Designing a minibinder against a VRR-NUC domain-containing protein

Target, the VRR-NUC domain-containing protein from Bacillota (possibly one domain of it): MKAPSESAEQIELFRWAGYSRGKYPELELMHHIPNGGKRSEIEAARFKREGVLAGVSDIFLPVARGKYHGLYIEMKAQKGKVSDHQKWWIEEVTKQGYLAEVCYGWEMAKDVIVNYLEVTL

Starting binder: DDDDEEEEKEIRKNKAKHMIKFLLRQFKRAAKAVLEEGSEGAAEKIRKLIRQLIKKIIKTLKKYLQ

This is the structural model for those sequences.
């Protein structure tokens, strides 16, 4: 398989974001929400008590544009699947006035972000 | 080499598909907002959105399928 991993796609997206801050200063606010990962049972219980929520998207741009309060991006590798928890999150934050999109690879994510920031479709 | 080239082509088609679906969703949401507003000039606003959608779809096809 020649397709990059989800992690590799996310790294490349943030590399692009770093290069592009001159043109889009708002990208300084874009960040990864580290909601997943392997954990001991003790760590998992603590994170749950600290408010970790299944399904929260990997990336958040807290920049308002048009009617949207911000942009959530769920990064996927080309063959990645959207879990039920991720679908739930996307649906719920959409109801709250956020744009939330599943992006297959960093190039799509870049295009979605640029469209969002330029207040075009 | 041929297998790699065909896999790359399929990946690019998949990227284009998902981007076009995103553009269609954005168009649908924007058009719905215009119609719910109900102001005069709704037809011209919708026409402008259609022009934007077509332009972006063409750009997407050129970018990902070239």
């Amino acid at each position: 398989m020649k397709a990059p991993s989800e992690s590799a796609e996310q790294i490349e997206l943030f590399r692009w974001a770093g290069y592009s801050r001159g043109k889009y200063p708002e990208l300084e606010l874009m960040h990864h929400i580290p909601n997943g990962g392997k954990r001991s049972e003790i760590e998992a219980a603590r994170f749950k008590r600290e408010g970790v929520l299944a399904g929260v998207s990997d990336i958040f741009l807290p920049v308002a544009r048009g009617k949207y309060h911000g942009l959530y991006i769920e990064m996927k590798a080309q063959k990645g699947k959207v879990s039920d928890h991720q679908k739930w999150w996307i649906e719920e934050v959409t109801k709250q006035g956020y744009l939330a999109e599943v992006c297959y690879g960093w190039e799509m994510a870049k295009d979605v972000i640029v469209n969002y920031l330029e207040v075009t479709l | 080499d041929d297998d790699d080239e065909e896999e790359e082509k399929e990946i690019r088609k998949n990227k284009a598909k998902h981007m076009i679906k995103f553009l269609l969703r954005q168009f649908k949401r924007a058009a719905k907002a215009v119609l719910e507003e109900g102001s005069e000039g709704a037809a011209e606003k919708i026409r402008k959105l259609i022009r934007q959608l077509i332009k972006k779809i063409i750009k997407t096809l050129k970018k990902y399928l070239q």

Nothing here rests on binding measurements; every structure and outcome is a computed prediction.

Candidate 1. What follows from R29→A in the binder's first helix? Result: Predicted binding is essentially unchanged, and the swap is not kept. Arginine forms a salt bridge with target E101, while alanine only grazes target Y68. The bridge seems dispensable, perhaps because binder R25 pairs with the same glutamate.

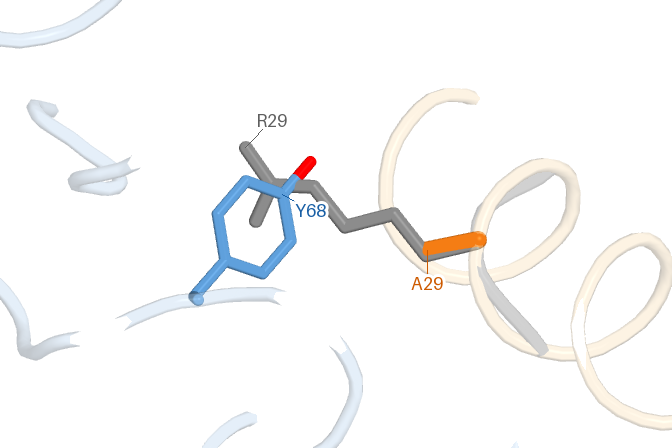
R29→A near target Y68, with the old binder laid onto the new pose; close-ups show old side chains in gray, new ones in orange and target residues in blue. Throughout, dashed lines are the polar contacts of just the one model drawn; a bond that most other predictions lack is treated as absent in the text.

Candidate 2. How does the binder fare with H18→G, also in the first helix? Result: Predicted binding is reduced. Histidine lies against target Y104 and M108, whereas the glycine variant cannot be placed reliably. Glycine removes the ring and tends to loosen helices, and either effect could matter.

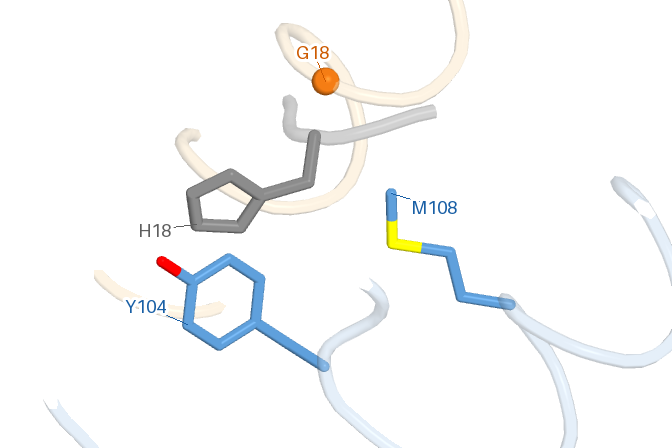
H18→G with target Y104 and M108.

Candidate 3. What about N14→G, one turn earlier in the binder? Result: The swap leaves predicted binding about the same and is dropped. Asparagine's hydrogen bond to target Q78 disappears, and glycine makes no lasting contact. That bond appears to contribute little, though new contacts, including binder K15 against target M108, may compensate.

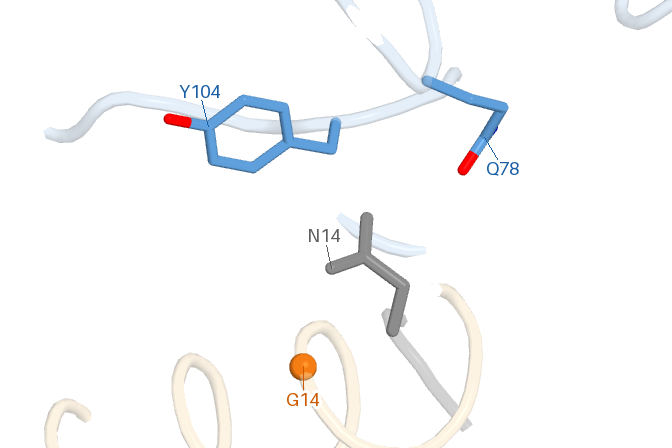
N14→G with target Q78 and Y104.

Candidate 4. What happens when E7→Q and I11→M in the binder's first helix join Y64→F in its second? Result: Together they reduce predicted binding. Beforehand, binder I11 rests on target Q78, and binder Y64 hydrogen-bonds to target D111 and the backbone of E107. Phenylalanine lacks tyrosine's hydroxyl, a possible cause, but three swaps and an uncertain placement leave the question open.

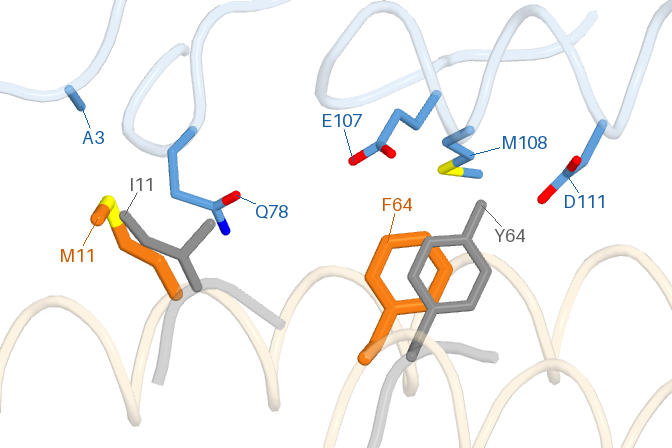
I11→M and Y64→F with target Q78, E107 and D111.

Candidate 5. Does E7→I alone, near the binder's N-terminus, make a difference? Result: There is no real change in predicted binding, so the starting design stays. Glutamate only brushes target A3, and isoleucine finds no regular partner, suggesting that this position contributes little here.

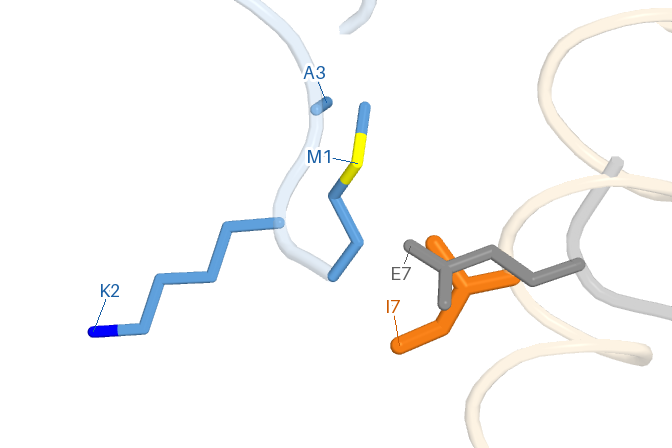
E7→I with target M1, K2 and A3.

Candidate 6. What does K15→A in the binder's first helix do? Result: Predicted binding is improved, making this the best design so far. Lysine touches target Q78 and forms a salt bridge with E107; alanine sits lightly by target Y104 and M108. Binder R12 takes over the bridge, and binder M19 gains contact with target M108 and V112. A small side chain may let the helix settle against this nonpolar patch.

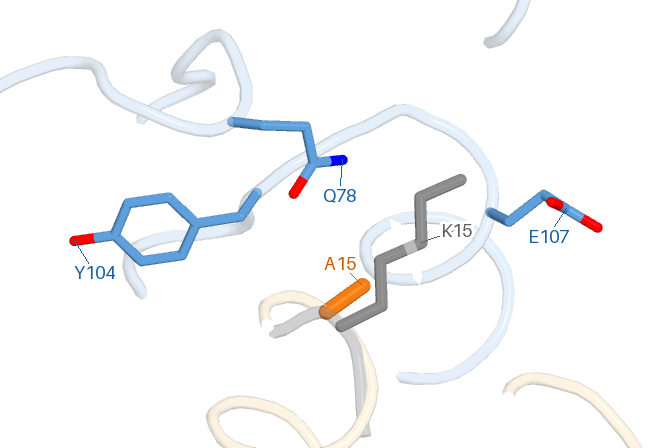
K15→A with target Q78, Y104 and E107.

Candidate 7. With A15 in place, how do E8→L, Q26→L and A33→M along the binder's first helix fare? Result: The combination reduces predicted binding. Binder L26 trades glutamine's backbone hydrogen bond with target L121 for contact with N115 and V119. Binder M33 reaches target G66, K67 and L121, while L8 has no stable partner. The binder moves, and its R12 loses the bridge to target E107, so the added contacts may come at the expense of overall fit.

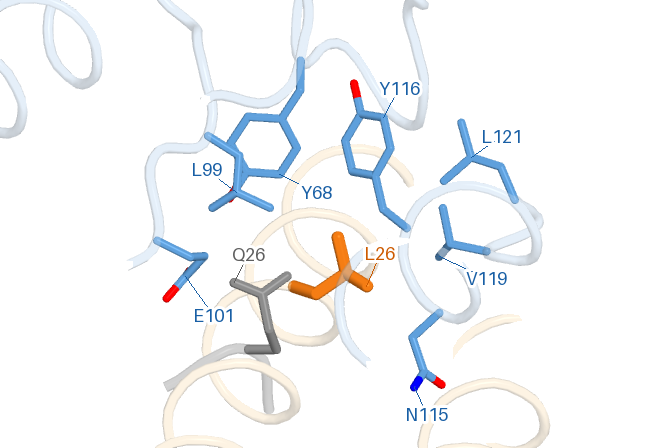
Q26→L with target N115, V119 and L121.

Candidate 8. What is the effect of E7→D, E8→V and F22→W in the same helix? Result: Predicted binding is reduced. Tryptophan keeps phenylalanine's contacts with target E101, V112 and N115, adding a hydrogen bond to E101 and contact with M108. Binder D7 and V8 lie by target M1. Binder Q26 and R29 turn from hydrogen bonds with target L121 and Y68 toward E101. The larger ring may disturb its neighbors, but its effect is not isolated.

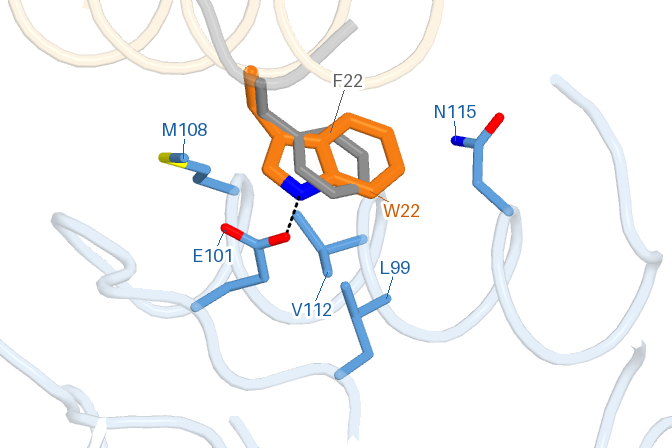
F22→W with target E101, M108, V112 and N115.

Candidate 9. What if the binder takes E8→L and Q26→L together with I11→F? Result: Predicted binding is greatly improved, and all three swaps are carried forward. Isoleucine touches target A3 and Q78, whereas phenylalanine spreads across A77, Q78, Y104 and G105. Binder L26 meets target N115, V119 and L121, and L8 remains peripheral. The binder repositions, bringing its F27 against target V119. Nonpolar contact at both ends of the interface probably helps. The contrast with candidate 7 points to gaining F11, omitting M33, or both.

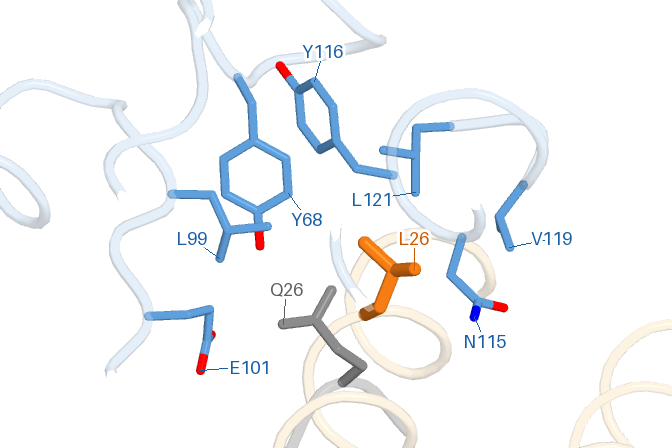
Q26→L with target N115, V119 and L121.

Candidate 10. How does this new design respond to L8→E, H18→G and F22→Y in its first helix? Result: Predicted binding is sharply reduced. Binder residue 8 stays marginal, and Y22 adds a hydrogen bond to target N115. However, G18 gives up histidine's contact with target Y104 and hardly reaches M108, while binder L26 and F27 leave target V119. Glycine at 18 is a likely contributor, given candidate 2.

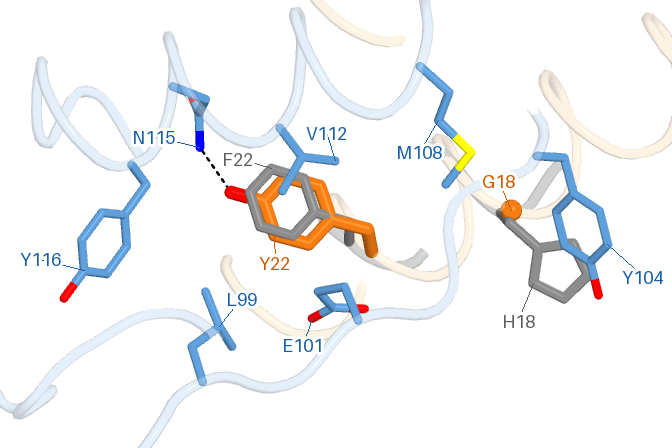
F22→Y and H18→G with target Y104, M108 and N115.

Candidate 11. What comes of M19→E, F22→L and E36→M, all in the binder's first helix? Result: A large reduction in predicted binding follows, with no dependable model of the complex. Binder M19 originally touches target M108, D111 and V112, so glutamate would put a negative charge beside an aspartate and nonpolar groups. Leucine also removes the ring covering target E101, V112 and N115. Either could be costly; binder E36 only skims target K67.

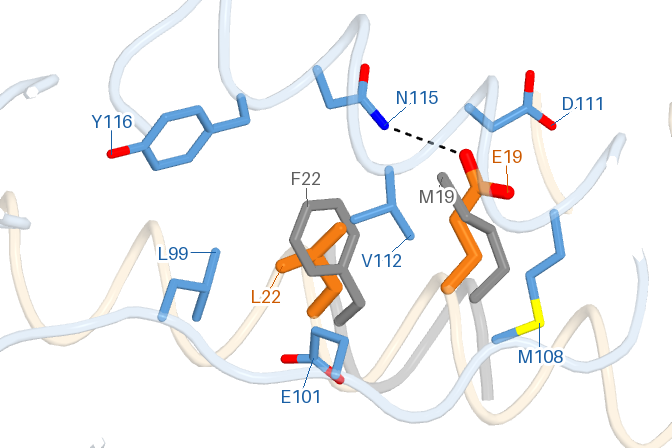
F22→L and M19→E with target E101, M108, D111 and V112.

Candidate 12. How do three aromatic swaps in that helix, F22→Y, R25→F and R29→W, turn out? Result: Predicted binding is again strongly reduced, and the binder's position is uncertain. Phenylalanine cannot keep binder R25's salt bridge to target E101, and tryptophan replaces a flexible arginine lying along target K67 and Y68. Lost charge or crowding might be responsible.

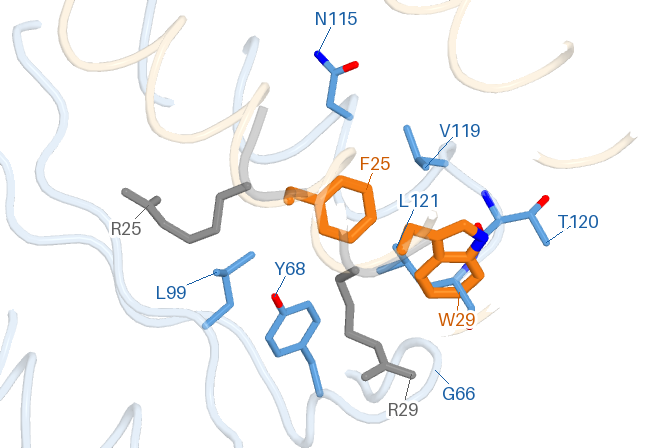
R29→W and R25→F near target Y68, L99 and L121, with the variant laid onto the earlier design's pose.

Candidate 13. What happens with N14→M, M19→L and K32→E in the binder's first helix? Result: These swaps improve predicted binding and all enter the best design so far. Methionine lies against target Y104, which asparagine scarcely reaches. Binder L19 retains target M108 and D111 but loses V112, and binder A15 draws closer to M108. Binder residue 32 makes no consistent contact either way. Better coverage of target Y104 and M108 is a plausible explanation, though no swap is tested alone.

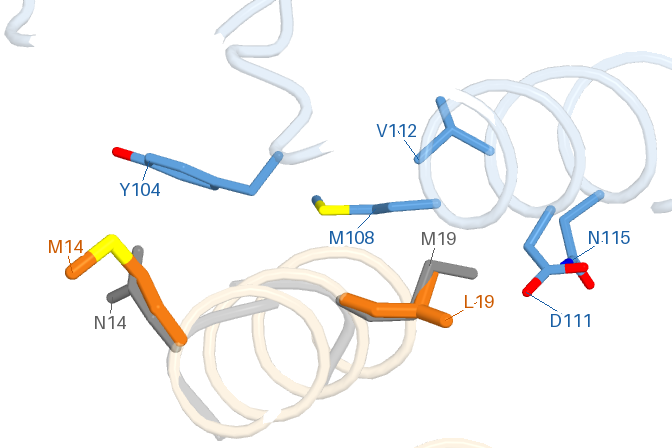
M19→L and N14→M with target Y104, M108 and D111.

Candidate 14. From there, what do K21→G, F22→A and A30→Q in the same helix do? Result: Predicted binding is reduced. Alanine at 22 keeps target E101 but loses phenylalanine's contacts with L99 and V112. Binder Q30 meets target V119 as binder L26 and F27 withdraw from it. Losing the ring probably leaves a gap, and G21, though off the interface, may weaken the helix.

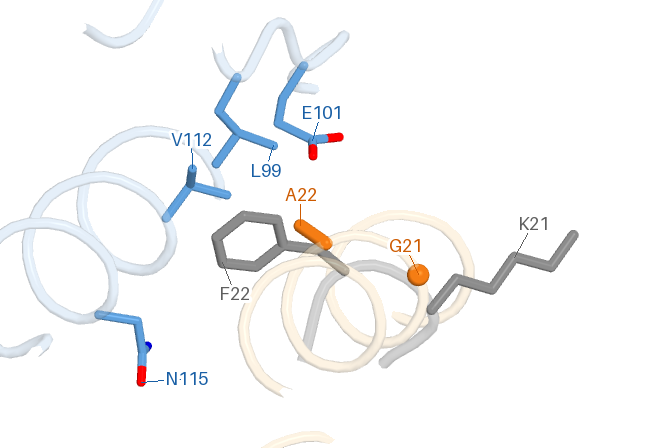
F22→A and K21→G with target L99, E101 and V112.

Candidate 15. How does the binder take D1→Q at its tip, with H18→L and E36→D in the first helix? Result: Predicted binding is heavily reduced, and no trustworthy placement emerges. Leucine may not reproduce the flat histidine's fit against target Y104 and M108. The shorter aspartate might also miss binder E36's salt bridge with target K67. Binder D1 has only a glancing contact to lose.

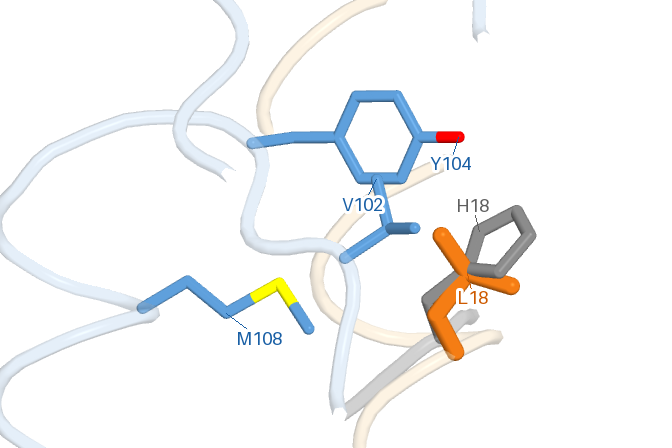
H18→L with target V102, Y104 and M108, the variant laid onto the earlier design's pose.

Candidate 16. What does A33→M, late in the binder's first helix, do by itself? Result: This single swap greatly reduces predicted binding. Methionine presses on target L121, which alanine only brushes, but binder L26 loses target N115 and V119, and binder R12 loses its bridge to target E107. The added bulk may lever the helix out of place, which would also fit candidate 7.

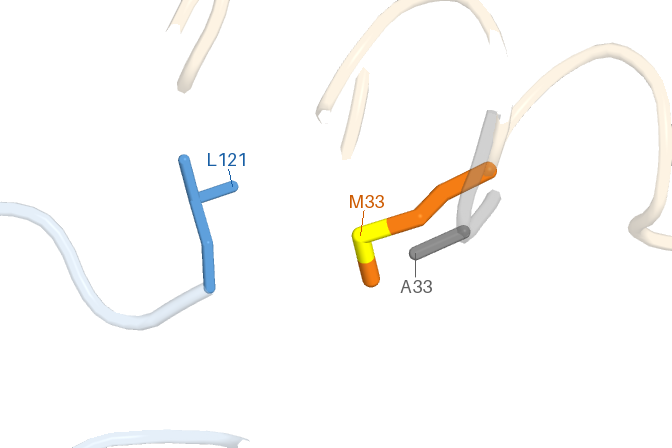
A33→M with target L121, the old binder laid onto the new pose.

Candidate 17. What about A30→Y, one turn earlier in the binder? Result: Predicted binding is reduced. Alanine just skirts target V119, T120 and L121. Tyrosine touches G66, V119 and L121 and hydrogen-bonds to the backbones of G66 and V119, while binder L26 loses target L121. The ring may displace its neighbor, but the contacts do not fully explain the decline.

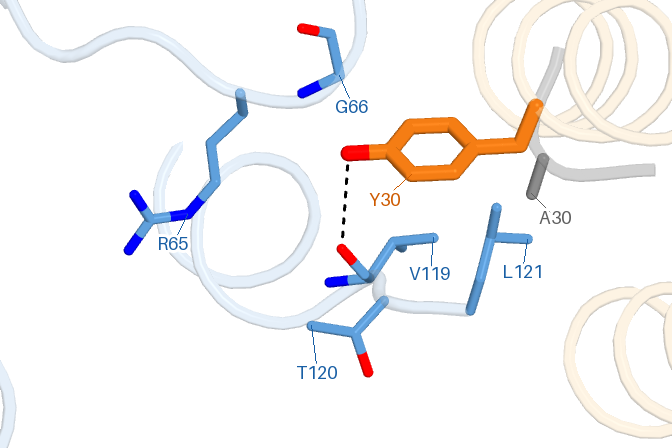
A30→Y with target G66, V119 and L121.

The best design overall is candidate 13, carrying E8→L, I11→F, N14→M, K15→A, M19→L, Q26→L and K32→E. Its predicted binding is greatly improved over the start, with a confidently modelled interface.

Final binder: DDDDEEELKEFRKMAAKHLIKFLLRLFKRAAEAVLEEGSEGAAEKIRKLIRQLIKKIIKTLKKYLQ

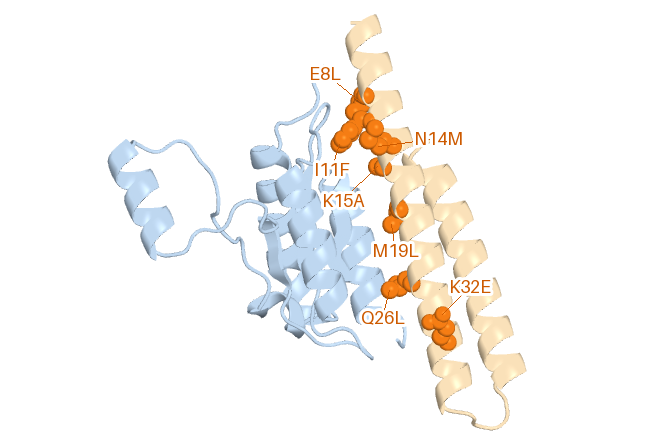
The whole final complex, with the target pale blue, the binder pale orange and side chains that differ from the start as orange spheres.

The predictions favor a largely nonpolar face on the binder's first helix. Around target Y104 and M108, they favor an aromatic at binder position 11, methionine at 14, a small alanine at 15, histidine at 18 and leucine at 19. Further along, binder F22 covers target L99, E101 and V112, while binder L26 and F27 meet target V119. Of these positions, only 15 and 18 are tested alone.

Polar contacts border this face in the model: binder R12 pairs with target E107, binder R25 with target E101, binder E36 with target K67, and binder K63 and Y64 with target D111. The predictions favor keeping alanine at binder positions 30 and 33, where bulk adds local contacts yet fares worse. They argue against glycine at 18 and, less directly, against an acid at 19 or replacing F22.